# Substitutions in a minibinder against an F420-dependent oxidoreductase

The target is a TIGR03618 family F420-dependent PPOX class oxidoreductase from Actinomycetota.

Target sequence: MVSRESTTSRNHSGKLAEYCEDMDIEAALEHIRKNGAGTLATLFPDGRPHLSVVFASVVDDALWISSRQPLVKAKNIRRDQRVAFSSGIGEWVTVEGTGHIHDGDDVLERLRTYYRTARGEHPDWNEYDRAMIRDQRLIIEIVPARAYGGARG

Starting binder: MKAEFELDGKLLNDAEAKKDGDEYVLTFFFRKGDERSKKEFRFKNKKELKKFLREQGLSVDDVPSHNGDLR

All structures and effects described here come from computation, not from experiment.

## D14G

Binder D14, in the first strand, grazes target F55, A118 and R119. What happens when glycine replaces it?

Predicted affinity rises, and D14G becomes the incumbent, the design on which the next mutant is built. Binder L11 and R31 gain backbone hydrogen bonds to target N35, and R31 trades target K34 for T117, while binder A15 leaves target F55. Removing the side chain may let the strands settle differently.

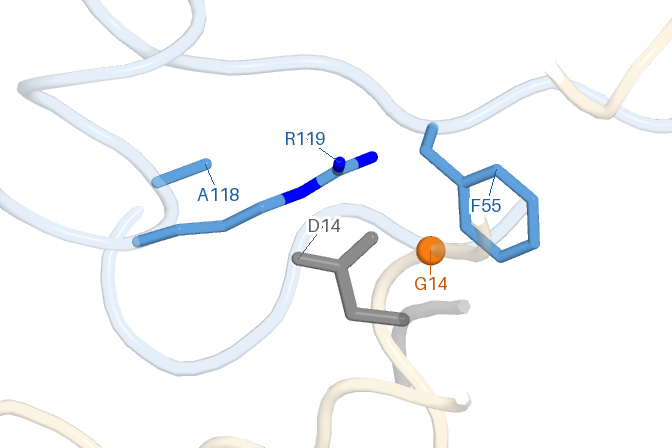
D14G, with the old side chain gray, the new residue orange, and target F55, A118 and R119 blue. Each close-up shows one of several predicted models, with close polar atoms joined by dashes; the discussion ignores those that don't recur across predictions.

## L12M

On the same strand, L12 lightly contacts target N35, A37 and F55. How does a flexible methionine compare?

It ranks lower. M12 rests against target F55, but binder L11, R31 and G33 lose their backbone hydrogen bonds to target N35 and K34, which probably outweighs the added packing.

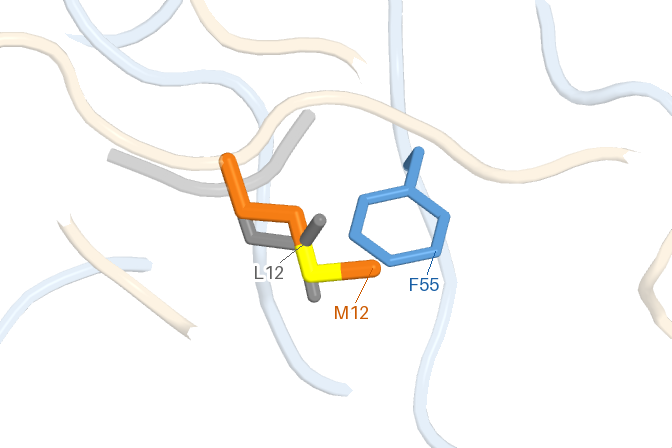
L12M beside target F55.

## F29L

F29, in the binder's second strand, lies against target R119. Can leucine do the same job?

The mutant is a poorer predicted binder. L29 still meets R119, but binder R31 and G33 lose hydrogen bonds, even as A15 and E16 gain others. A flat ring may suit the arginine better and help position the strand.

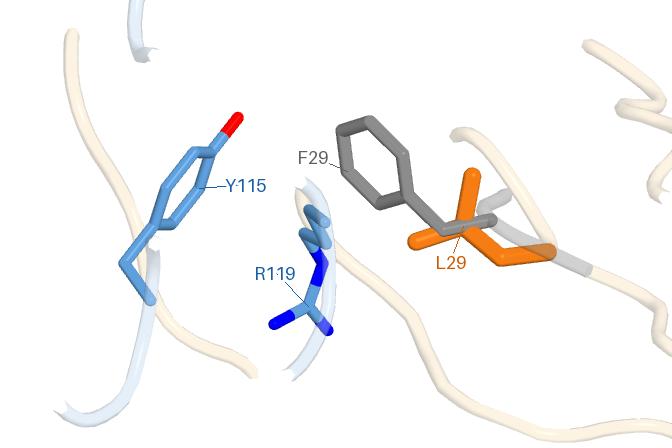
F29L with target Y115 and R119.

## E16Q

First-strand E16 sits at the fringe of target Y115, R119 and H122. What does neutralizing it to glutamine do?

Predicted affinity falls. Q16 keeps only a faint contact with Y115, and the binder's backbone bonds to target N35 disappear. Attraction between the glutamate and R119 plausibly helps even without close contact.

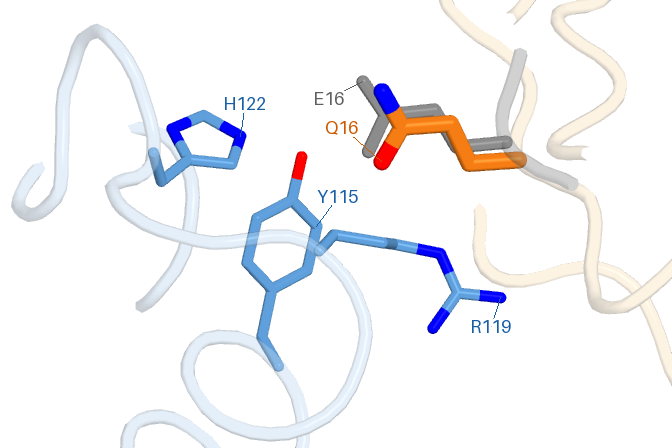
E16Q near target Y115, R119 and H122.

## P64D

Loop residue P64 leans on target M132 and R137. How does aspartate fare there?

The substitution is predicted to be tolerated, ranking about level, and is not kept. D64 forms salt bridges with target R119 and R137, while binder S65 and N67 lose backbone bonds to target R134 and E127. The gains and losses seem to cancel.

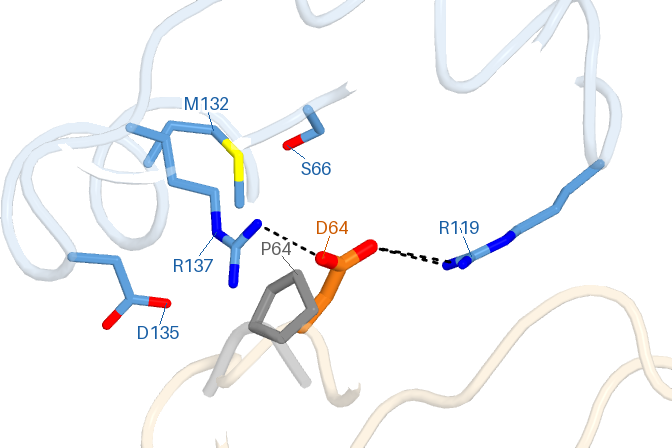
P64D among target S66, R119, M132, D135 and R137.

## F29R, D62L and H66L

Binder F29 contacts target R119; in the loop, D62 skims target V53 and R137, and H66 sits against target E127, Y128 and A131. What if F29 becomes arginine and the other two leucine?

The mutant ranks far lower, and the binder cannot be placed reliably. An arginine facing R119 could be repelled, but this combination cannot single out a cause.

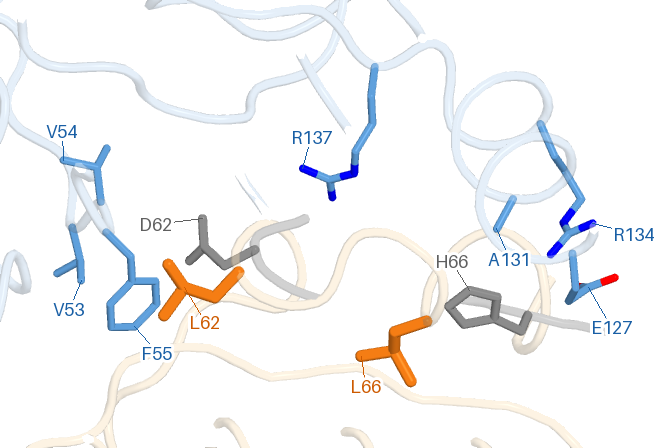
H66L and D62L overlaid on the earlier pose, with target V53, E127, A131 and R137.

## S65R

In the loop, S65 hydrogen-bonds to target D135 and, through its backbone, to R134 and D135. Does arginine suit this spot?

S65R is predicted to be damaging. R65 makes a salt bridge with D135, but loses the serine's backbone bonds and brings positive charge close to R134. Those costs probably exceed the gain.

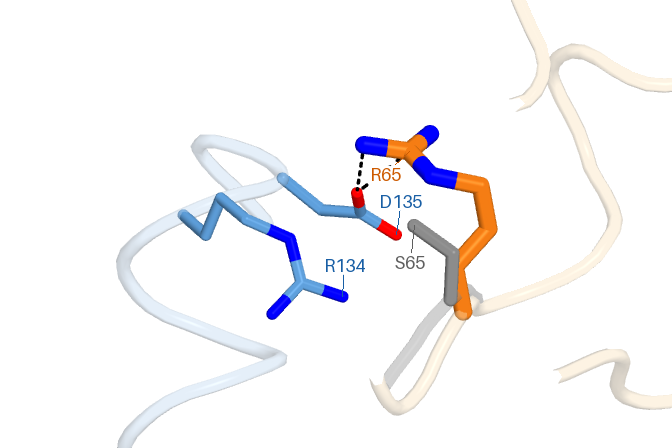
S65R beside target R134 and D135.

## L12W

Binder L12 only brushes target N35, A37 and F55. What does the bulk of tryptophan bring?

Predicted affinity falls sharply, and no dependable complex emerges. Since methionine also ranks lower, the strand may need a side chain no longer than leucine to sit close to N35.

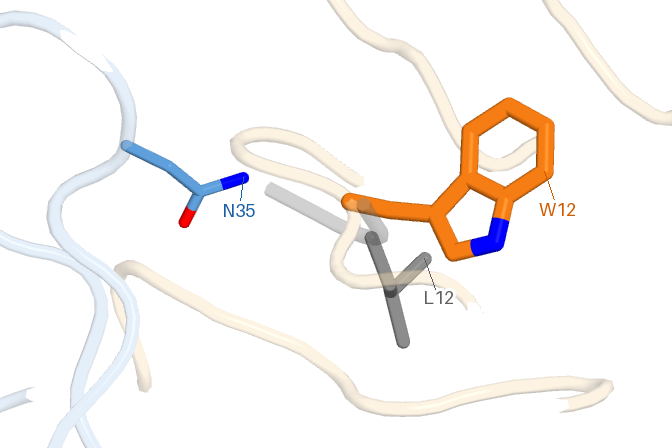
L12W superimposed on the earlier pose, next to target N35.

## G33F

G33, in the loop after the second strand, shares a backbone-to-backbone hydrogen bond with target K34. What follows from giving it a phenylalanine side chain?

This is a far poorer predicted binder, with no trustworthy placement. Glycine may permit a turn or a close approach that a bulky residue cannot.

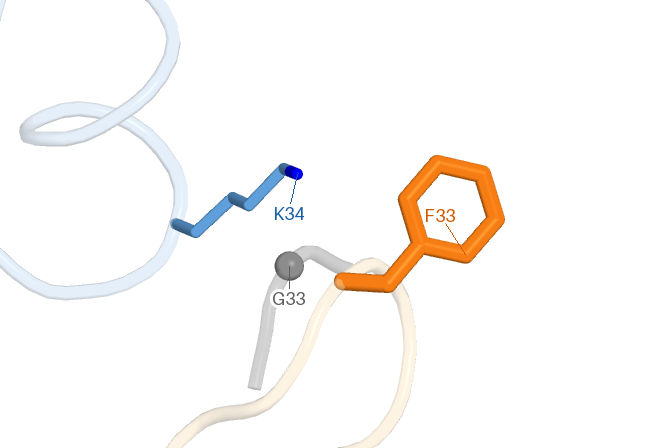
G33F modelled on the earlier pose, with target K34.

## L58E

Loop residue L58 makes slight contact with target V53 and F55. Can glutamate stand in?

The mutant ranks far lower, and its binding geometry is uncertain. A charge beside these nonpolar residues would probably shed water without finding a partner in return.

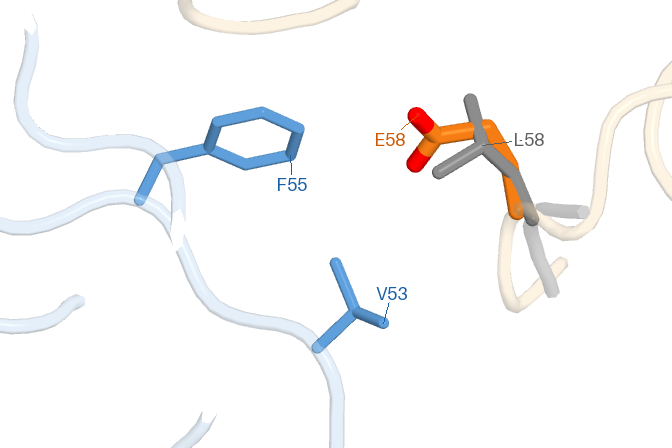
L58E near target V53 and F55.

## F29K

Back at binder F29, whose ring meets target R119, what does lysine do?

It is predicted to be severely damaging, leaving no credible pose. Repulsion from R119 is a likely reason, consistent with the earlier mutant containing F29R and with the milder loss for neutral leucine.

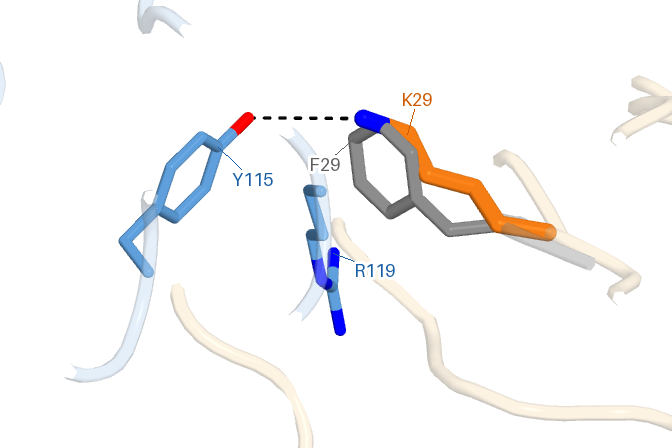
F29K with target Y115 and R119.

## G68F

G68, in the binder's terminal loop, just reaches target R134. How does phenylalanine fare in place of this glycine?

G68F is predicted to be advantageous and joins D14G in the incumbent. Its backbone now hydrogen-bonds to R134, and binder N13 and E16 gain bonds to target N35 and Y115. The ring has no evident packing partner, so it may act through the loop's shape.

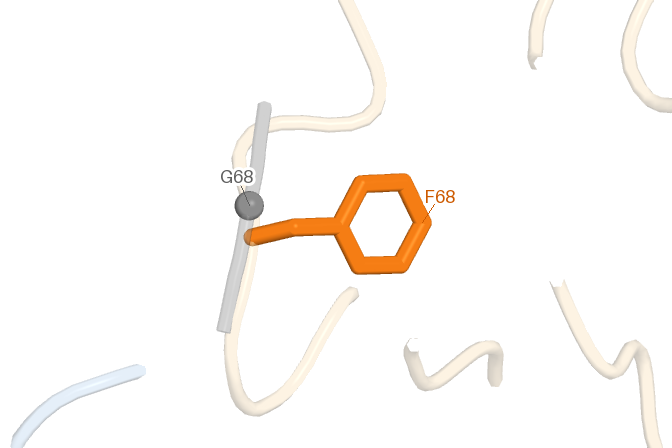
G68F, with no target residue near enough to draw.

## H66Y

In this incumbent, loop residue H66 rests on target Y128. What changes with tyrosine?

Predicted affinity rises, and H66Y is carried forward. Y66 nestles against target H122, E127, Y128 and A131, so the larger ring appears to cover this mostly helical patch more fully.

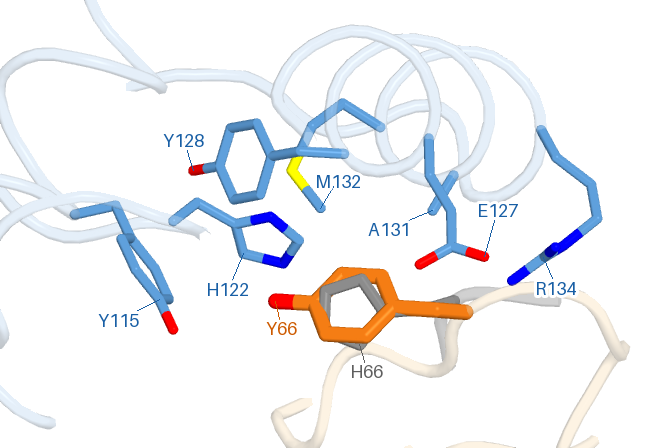
H66Y among target residues including H122, E127, Y128 and A131.

## F30Y, R36S and D62Q

Second-strand F30 has no lasting target contact, third-strand R36 hydrogen-bonds to the backbone of target T117 and A118, and loop residue D62 grazes target V53, K73 and R137. What comes of making them tyrosine, serine and glutamine, respectively?

The mutant ranks higher, and all three substitutions are kept. Q62 hydrogen-bonds to the backbone of V53, whereas Y30 and S36 make no persistent contact and binder N13 lets go of target N35. Glutamine's amide can donate a bond that aspartate cannot, but its contribution is not isolated.

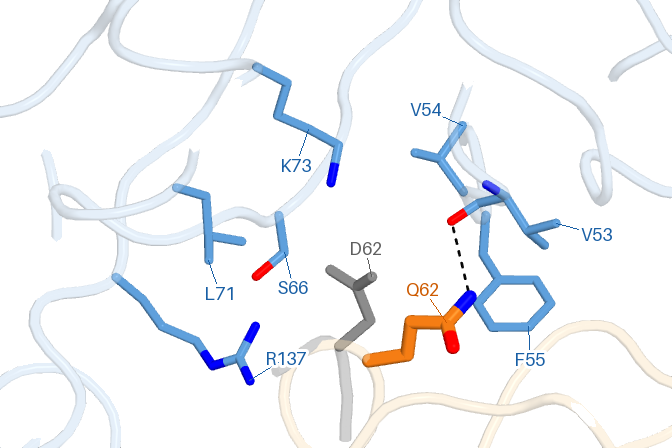
D62Q with nearby target residues including V53, K73 and R137.

## K32E, N67H and D69I

Second-strand K32 brushes target K34; in the loop, N67 skims target E127, and D69 lies on target R134, near the similarly charged D135. How do glutamate, histidine and isoleucine perform in their places?

Together they give a poorer predicted binder. Yet H67 hydrogen-bonds to E127, I69 stays on R134 without the repulsion, and E32 still brushes K34. These contacts do not explain the decline.

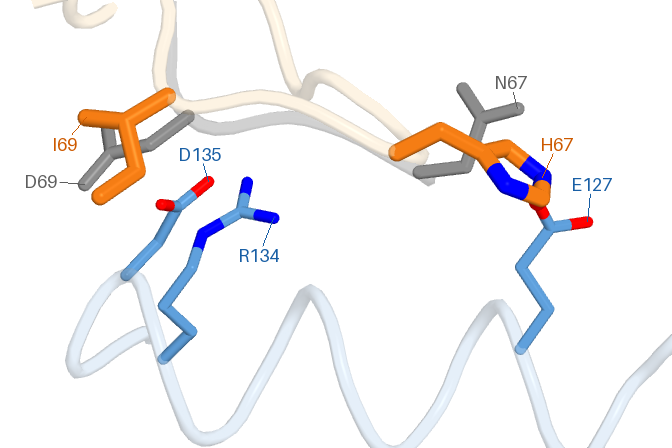
D69I and N67H with target E127, R134 and D135.

## Y66H

Binder Y66 now contacts target H122, E127 and Y128. With the loop altered at position 62, what does returning to histidine do?

The reversion ranks lower. H66 hydrogen-bonds to H122 but packs only against Y128, again suggesting that broad ring contact is worth more here than a polar bond.

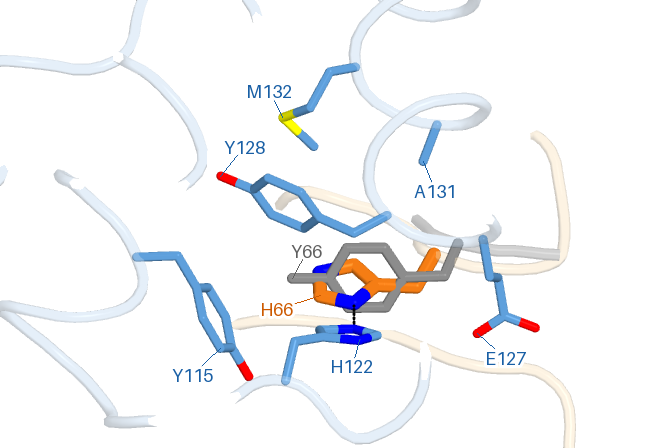
Y66H among target residues including H122, E127 and Y128.

## D61Y, V63E and F68W

In the loop, D61 lies against target R68 and L71, with a salt bridge to R68 and a backbone bond to target R137. Binder V63 grazes R137, and the F68 backbone bonds to target R134. What if they become tyrosine, glutamate and tryptophan?

Predicted affinity falls steeply, with no reliable arrangement of the complex. Losing the D61 salt bridge is a plausible cause, though either other substitution could contribute.

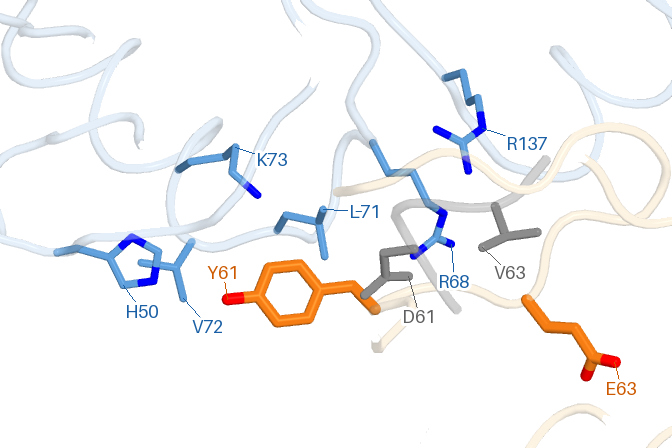
D61Y and V63E overlaid on the earlier pose, with target R68, L71, K73 and R137.

## G33I

Binder G33 still bonds backbone to backbone with target K34. Does isoleucine, smaller than phenylalanine, fit this loop?

The mutant ranks far lower. I33 loses that bond and scarcely reaches K34, and binder L11 loses its bond to target N35. Both replacements suggest that this turn depends on glycine's small size or flexibility.

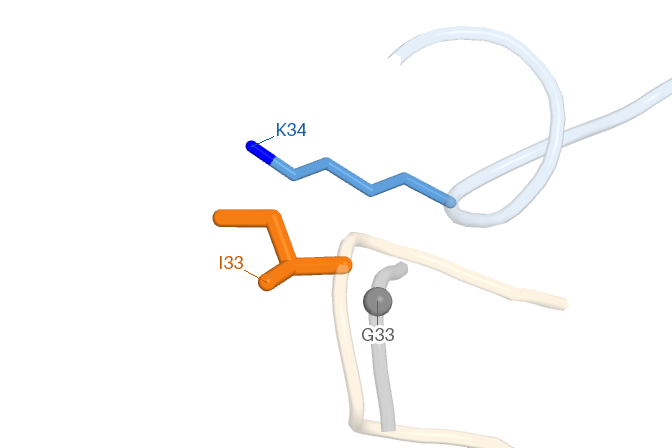
G33I beside target K34.

## The design with D14G, F30Y, R36S, D62Q, H66Y and G68F

The last incumbent is the best overall, a far better predicted binder than the start, with a confidently modelled interface.

Final sequence: MKAEFELDGKLLNGAEAKKDGDEYVLTFFYRKGDESSKKEFRFKNKKELKKFLREQGLSVDQVPSYNFDLR

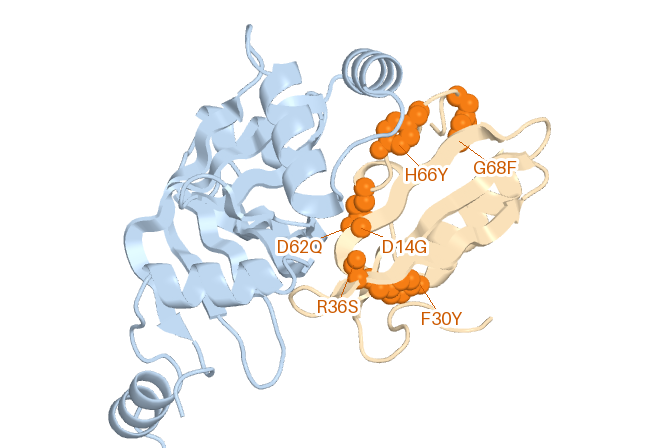
The whole complex, with the target pale blue, the binder pale orange and side chains that differ from the start as orange spheres.

What, then, does this target want? Along the binder's strands, the predictions favor backbone hydrogen bonds from L11, R31 and G33 to target N35 and K34. They prefer glycine at binder positions 14 and 33, leucine at 12, glutamate at 16 near target Y115, and phenylalanine at 29 against target R119.

In the terminal loop, they favor nonpolar L58 near target V53 and F55, a small polar S65, tyrosine at 66 across target H122, E127 and Y128, and phenylalanine at 68, whose backbone meets target R134. Acidic D61 facing target R68 and the Q62 amide facing V53 also appear useful, although neither is tested alone.

The predictions argue against positive charge at binder positions 29 and 65, negative charge at 58, and added bulk at 12 or 33. They also caution against trading backbone hydrogen bonds for a new salt bridge or an extra side-chain contact.